# Reading a minibinder's interface with TusB

The target is the sulfurtransferase complex subunit TusB from a Thermoplasmata archaeon. Its binding site is largely helical, with contributions from strands and loops, and mixes hydrophobic and polar side chains.

Target sequence: MNLLYQIKRSPYISRDLEHILIVAREGSHILLYQDAVLAAAVTEENRLWLERLTMAGVTPHVLDEDLRARGVTKLLDGIDVINYSGWVDLVAEFQPVSC

Starting minibinder, 87 residues: MSEEEEEEEEAYISSAFQDLFMELLDLFAEARRNKKKFPKNIKKLFNELKDKAKKLIAENEEAVERFLKAFAAIYAKFLKYDEKAKQ

The binder presents helices 1 and 3 to a target surface that includes Tyr84, Trp87, Val88 and Val91, along with the polar Gln34, Asp66, Ser85 and Asp89.

All structures and outcomes here come from computation, and no affinity has been measured. Each mutant makes replacements in the parent sequence, meaning the best binder so far, and is compared with it.

## Mutant 1: F17Y, Q18N, F21N, A70F

Predicted binding by the F17Y, Q18N, F21N, A70F mutant falls far behind that of the parent sequence. In the parent, binder Gln18 hydrogen-bonds to target Gln34, Asp66 and Tyr84, while binder Phe21 rests against target Tyr84, Trp87 and Val88. Asparagine may be too short for the first role and too polar for the second, but the mutant has no reliable pose to check.

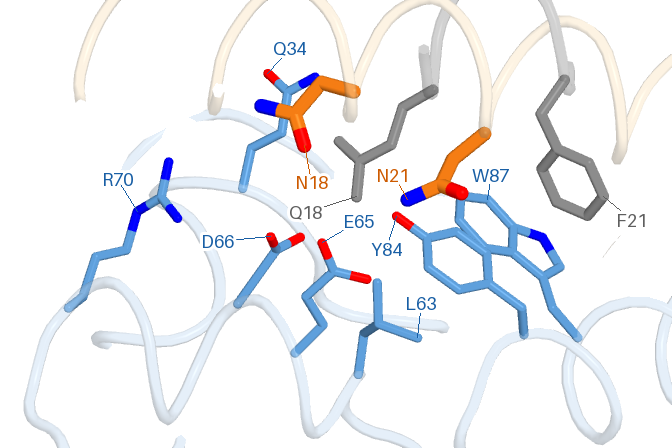
Q18N and F21N laid onto the parent's pose, with old side chains gray, new ones orange and target residues, including Gln34, Asp66 and Tyr84, blue. Dashes in these pictures mark polar contacts in a single prediction; the text follows the consensus of the predictions, so the two can differ.

## Mutant 2: F17L, F21I, D26E, F67V

Carrying F17L, F21I, D26E and F67V, the binder is expected to attach less firmly. The parent's Phe17 and Phe21 both lie against target Tyr84, and smaller aliphatic side chains plausibly cover that ring less well. The mutant's placement is uncertain, and no single replacement can be blamed.

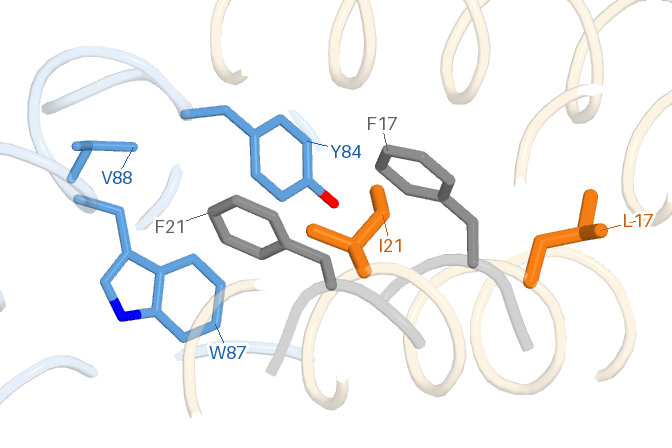
F21I and F17L beside target Tyr84, Trp87 and Val88.

## Mutant 3: M22L

The M22L mutant is modelled as roughly equivalent to the parent sequence. Binder Met22 touches target Tyr33 and Trp87, whereas leucine keeps only Trp87. Another hydrophobic side chain of similar size apparently suffices, but the replacement is not carried forward here.

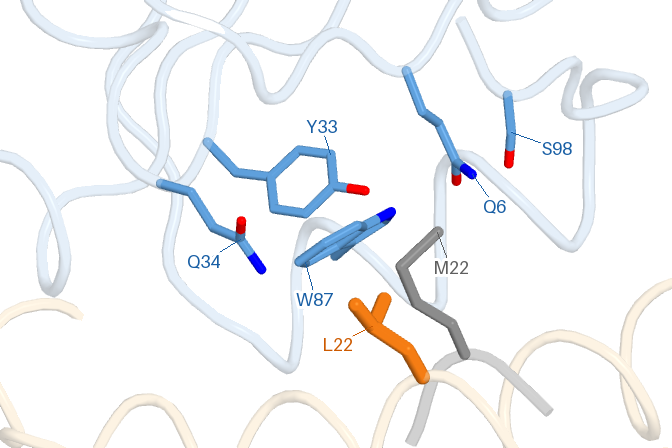
M22L near target Tyr33 and Trp87.

## Mutant 4: L25P

With L25P installed, the binder is predicted to be far inferior. Leu25, in binder helix 1, nestles against target Trp87, Val88 and Val91, and the mutant yields no dependable pose. Proline lacks the amide hydrogen that a helical backbone uses, so it probably distorts the helix as well as removing hydrophobic surface.

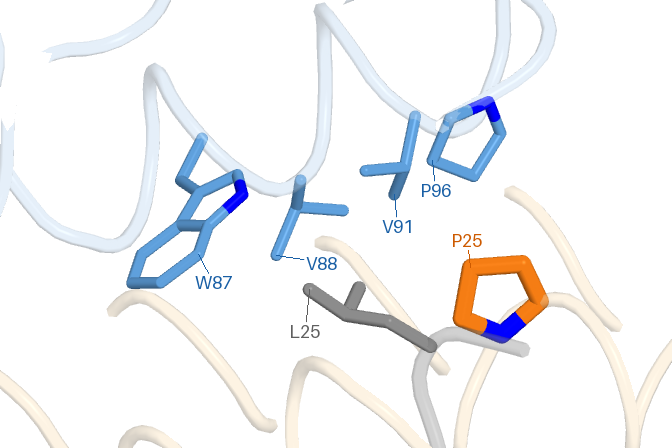
L25P near target Trp87, Val88, Val91 and Pro96.

## Mutant 5: F17P, Q18S, F21V, I74H

Computed binding by the F17P, Q18S, F21V, I74H mutant trails that of the parent sequence. Its contacts cannot be assigned with confidence. Serine may not reach the hydrogen-bond partners of binder Gln18, valine offers target Trp87 less surface than phenylalanine, and proline may strain helix 1.

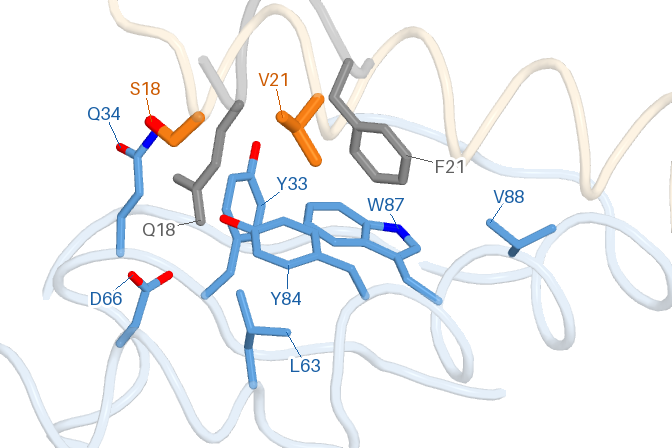
Q18S and F21V laid onto the parent's pose, near target Gln34, Asp66, Tyr84 and Trp87.

## Mutant 6: F21M, A29V, R32P, A70R

Carrying F21M, A29V, R32P and A70R, the binder is predicted to hold much less firmly. The replacements remove the ring of binder Phe21 and put a helix-breaking proline where binder Arg32 hydrogen-bonds to the backbone of target Ala92. Either could matter, though no trustworthy model of the complex emerges.

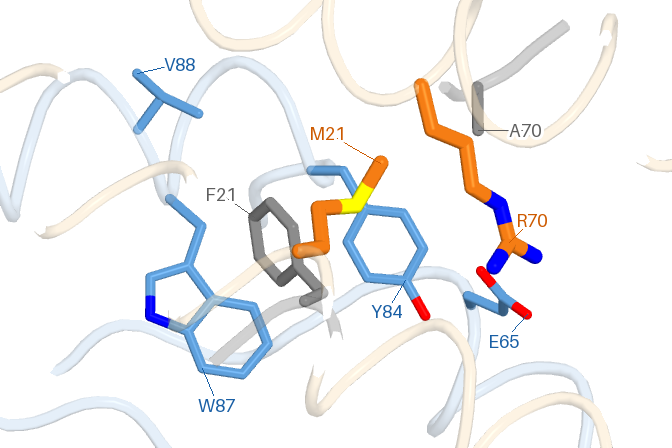
F21M and A70R laid onto the parent's pose, near target Glu65, Tyr84, Trp87 and Val88.

## Mutant 7: M22Y, F28D, I74V, Y81Q

The M22Y, F28D, I74V, Y81Q mutant behaves in the prediction as a severely compromised binder. The parent's Phe28 covers target Val88, Val91 and Ala92, and its Tyr81 hydrogen-bonds to target Asp89. Burying a charged aspartate on that nonpolar patch is probably costly, but the mutant's pose is unresolved and the other replacements may contribute.

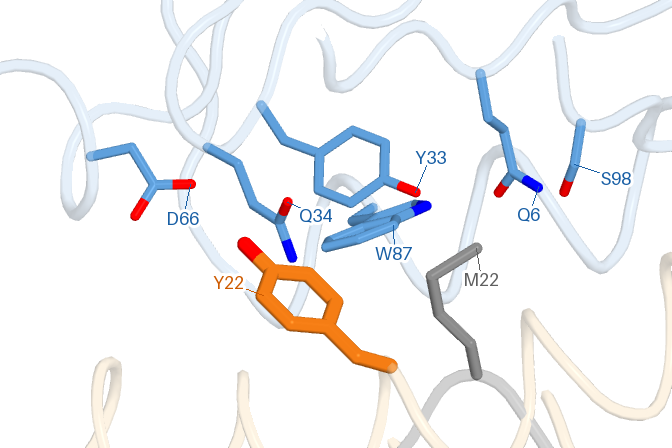
M22Y near target Tyr33, Gln34 and Trp87.

## Mutant 8: A29S, A70M, A73V, I74L

With A29S, A70M, A73V and I74L installed, the binder is predicted to be superior. Binder Met70 leans on target Tyr84, which alanine only grazes, so the longer side chain may improve coverage of the ring. Binder Leu74 keeps target Tyr84 but loses Val88. Binder Ser29 still meets target Pro96, and position 73 still has no lasting target contact. The credit cannot be divided, and all four replacements enter the parent sequence.

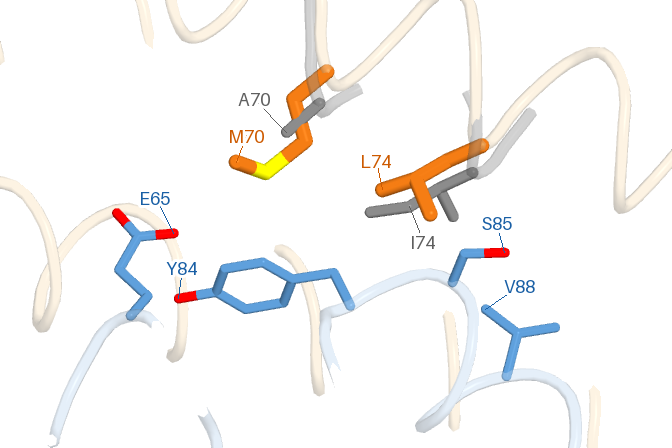
I74L and A70M near target Tyr84, Ser85 and Val88.

## Mutant 9: S14D, M22Q, F28Y, Y81I

Modelled binding by the S14D, M22Q, F28Y, Y81I mutant lags far behind that of the new parent sequence. Without a credible pose, the old contacts are the only guide. Binder Asp14 would bring negative charge near target Glu65 and Asp66, and binder Gln22 would set an amide against target Tyr33 and Trp87. Isoleucine also cannot reproduce the hydrogen bond from binder Tyr81 to target Asp89.

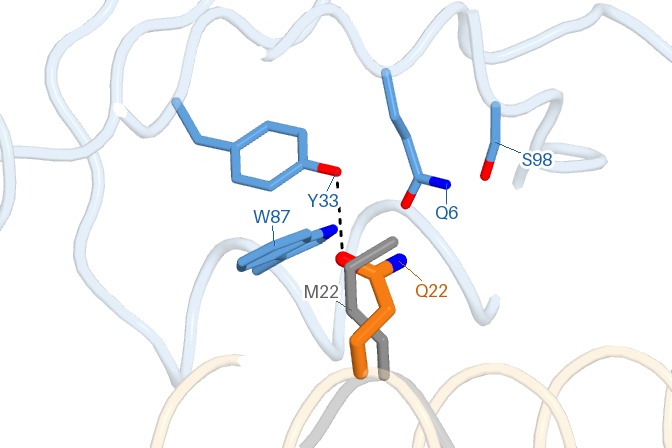
M22Q near target Gln6, Tyr33 and Trp87.

## Mutant 10: F21L

Carrying F21L alone, the binder is expected to attach less firmly. Phenylalanine spans target Tyr84, Trp87 and Val88, while leucine reaches only Tyr84. The loss spreads along the helix: binder Phe17 leaves target Tyr84, and binder Leu25 leaves target Val91. This isolated replacement suggests that position 21 needs the breadth of a ring as well as hydrophobicity.

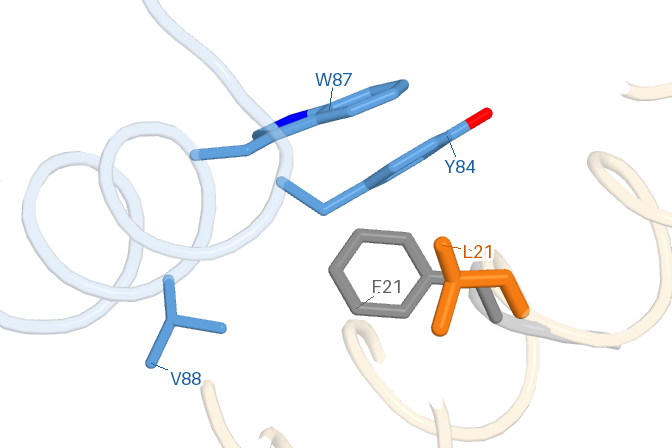
F21L beside target Tyr84, Trp87 and Val88.

## Mutant 11: F17L, F21L, L25W, S29G

The F17L, F21L, L25W, S29G mutant is computed to be a badly compromised binder. It cannot be placed reliably on the target, and it includes F21L, already unfavorable alone. Tryptophan may also crowd target Trp87, Val88 and Val91, where binder Leu25 fits, and flexible glycine may loosen helix 1.

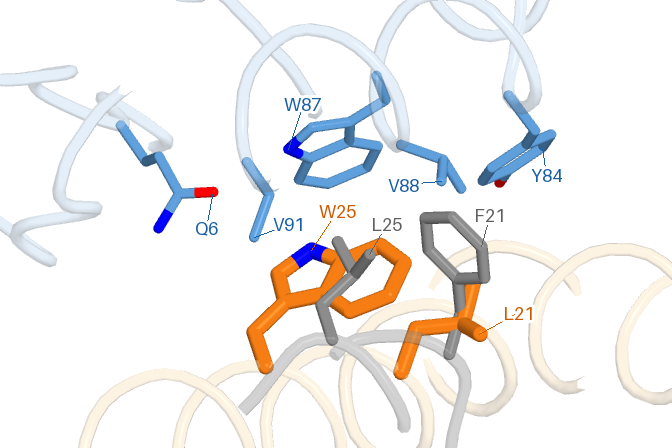
L25W and F21L near target Tyr84, Trp87, Val88 and Val91.

## Mutant 12: M22L

With M22L installed in the current parent sequence, the binder is predicted to be far superior. Leucine again keeps target Trp87 and gives up Tyr33, but this time the pose shifts. Binder Leu25 gains target Pro96, binder Arg32 hydrogen-bonds to the backbone of target Val91, and binder Tyr81 settles against target Asp89. In exchange, binder Leu25, Met70 and Lys77 lose their packing against target Val88, Tyr84 and Ser85, respectively.

The same replacement is about neutral in mutant 3, so its value depends on the background, perhaps because the replacements from mutant 8 let the helices reseat. M22L is carried forward.

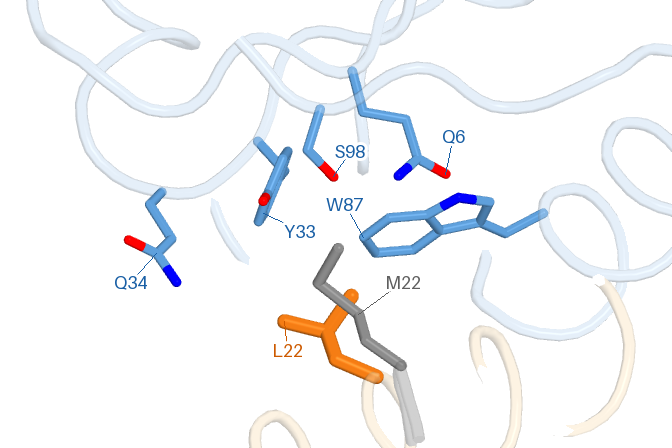
M22L with target Gln6, Tyr33, Gln34 and Trp87.

## Mutant 13: L25R, S29Y, K77R, F78W

Predicted binding by the L25R, S29Y, K77R, F78W mutant falls far short of that of the updated parent sequence. Binder Arg25 gains a hydrogen bond to target Gln6 and keeps Val91, but abandons Trp87 and Pro96. The other replacements retain most of their predecessors' contacts, including the salt bridge to target Asp89. Putting a charge in leucine's hydrophobic seat is therefore a plausible cause, though it is not tested alone.

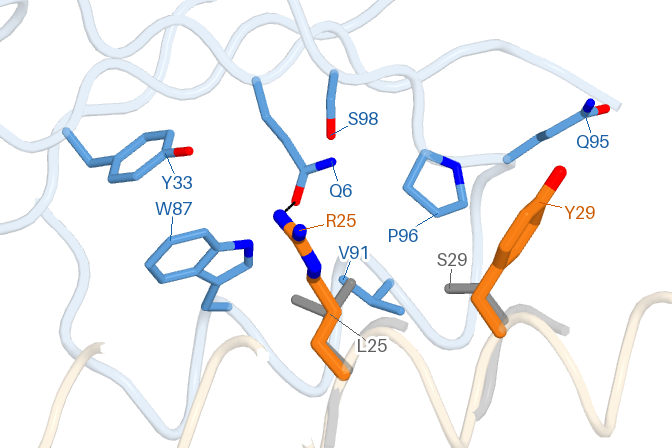
L25R and S29Y near target Gln6, Trp87, Val91 and Pro96.

## Mutant 14: L24A

Carrying L24A, the binder is expected to attach far less firmly. Neither side chain at position 24 makes a persistent target contact. Nearby, binder Leu25 and Phe28 gain target Val88, and Leu25 loses target Pro96. These changes do not explain so large a drop; Leu24 may instead support the binder's own fold.

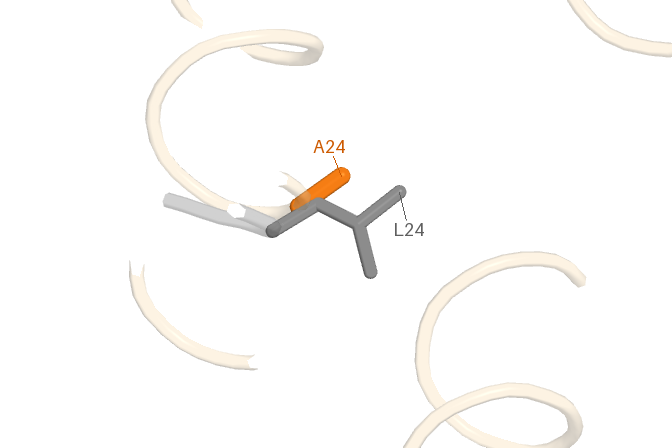
L24A, with no target residue close enough to be drawn.

## Mutant 15: F17L, F21L, D51S, L68A

The F17L, F21L, D51S, L68A mutant is modelled as a greatly weakened binder. Binder Leu17 loses target Tyr84, and binder Leu21 loses target Trp87 and Val88. The contacts gained in mutant 12 also disappear, although binder Met70 and Leu74 pick up target Tyr84 and Val88, respectively. Losing the rings probably matters, while positions 51 and 68, which do not engage the target, could act through the fold.

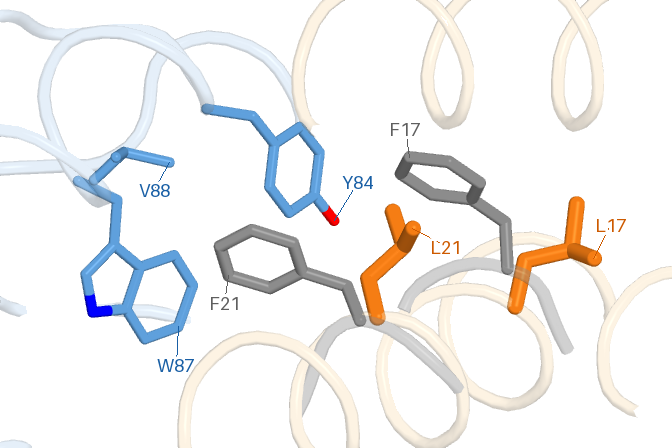
F21L and F17L near target Tyr84, Trp87 and Val88.

## Mutant 16: Q18D, F21L, E61P, F78Y

With Q18D, F21L, E61P and F78Y installed, the binder is predicted to be markedly inferior, by a wide margin. In a shifted pose, binder Asp18 keeps a hydrogen bond to target Gln34 and forms a salt bridge with target Lys8, but loses Asp66 and Tyr84. Binder Leu21 and Tyr78 disengage, and binder Phe17 and Leu22 lose their aromatic partners. The new salt bridge and contacts near target Val91 apparently cannot repay so much lost packing.

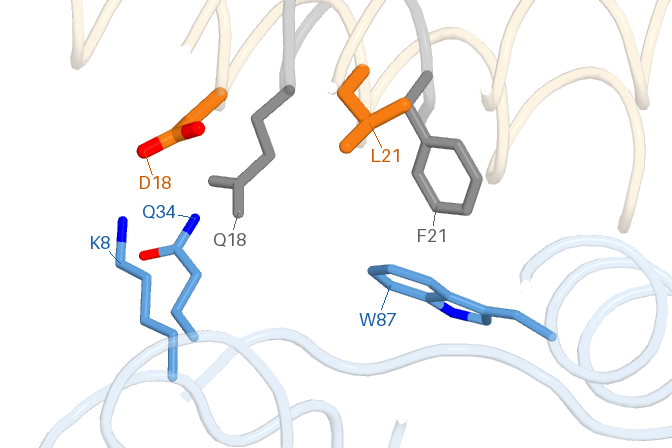
Q18D and F21L, with the parent laid onto the new pose, near target Lys8, Gln34 and Trp87.

## Mutant 17: L25V, R33H, M70W, Y81F

Computed binding by the L25V, R33H, M70W, Y81F mutant is far below that of the parent sequence. Binder His33 adds hydrogen bonds to the backbone of target Val91 and Phe94, while binder Arg32 loses its bond to Val91. The shorter Val25 of the binder misses target Trp87 and Pro96, and binder Phe81 lacks the hydroxyl to bond with target Asp89. Together, the losses seem to outweigh the gains.

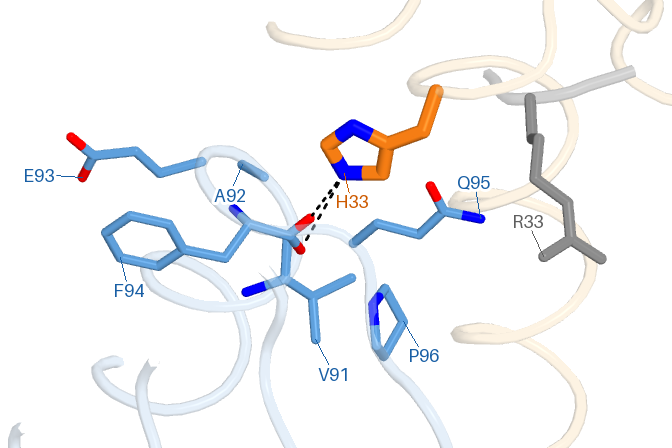
R33H near target Val91, Phe94 and Gln95.

## The final design

The best design overall is mutant 12, which carries M22L, A29S, A70M, A73V and I74L. It is predicted to bind far better than the starting design, and its interface is modelled with confidence.

Final sequence: MSEEEEEEEEAYISSAFQDLFLELLDLFSEARRNKKKFPKNIKKLFNELKDKAKKLIAENEEAVERFLKMFAVLYAKFLKYDEKAKQ

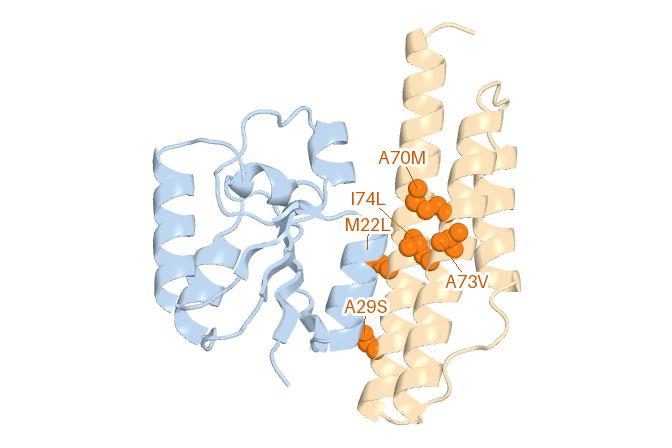
The final complex, with the target pale blue, the binder pale orange and side chains that differ from the start as orange spheres.

## What TusB wants from a binder

The predictions favor a closely fitted hydrophobic face on binder helix 1. Its Phe17 and Phe21 meet target Tyr84, with Phe21 extending across target Trp87 and Val88. Binder Leu22 and Leu25 also meet target Trp87, and binder Phe28 covers target Val91 and Ala92. Single replacements support an aromatic ring at 21, leucine at 22 in a suitable background, and leucine over alanine at 24, even without a target contact.

Polar contacts surround this face. Binder Gln18 links target Gln34, Asp66 and Tyr84, and binder Arg32 reaches the target backbone at Val91, Ala92 and Phe94. On binder helix 3, Lys77 and Tyr81 offer a positive charge and a hydroxyl to target Asp89, while the binder's Leu74 and Phe78 extend the nonpolar surface. These positions change only in combinations, so their individual importance is less certain.

The predictions disfavor proline in the contact helix, smaller side chains at 21, and combinations that put charge at 25 or 28. New hydrogen bonds or salt bridges do not rescue the mutants that give up hydrophobic contact with target Trp87.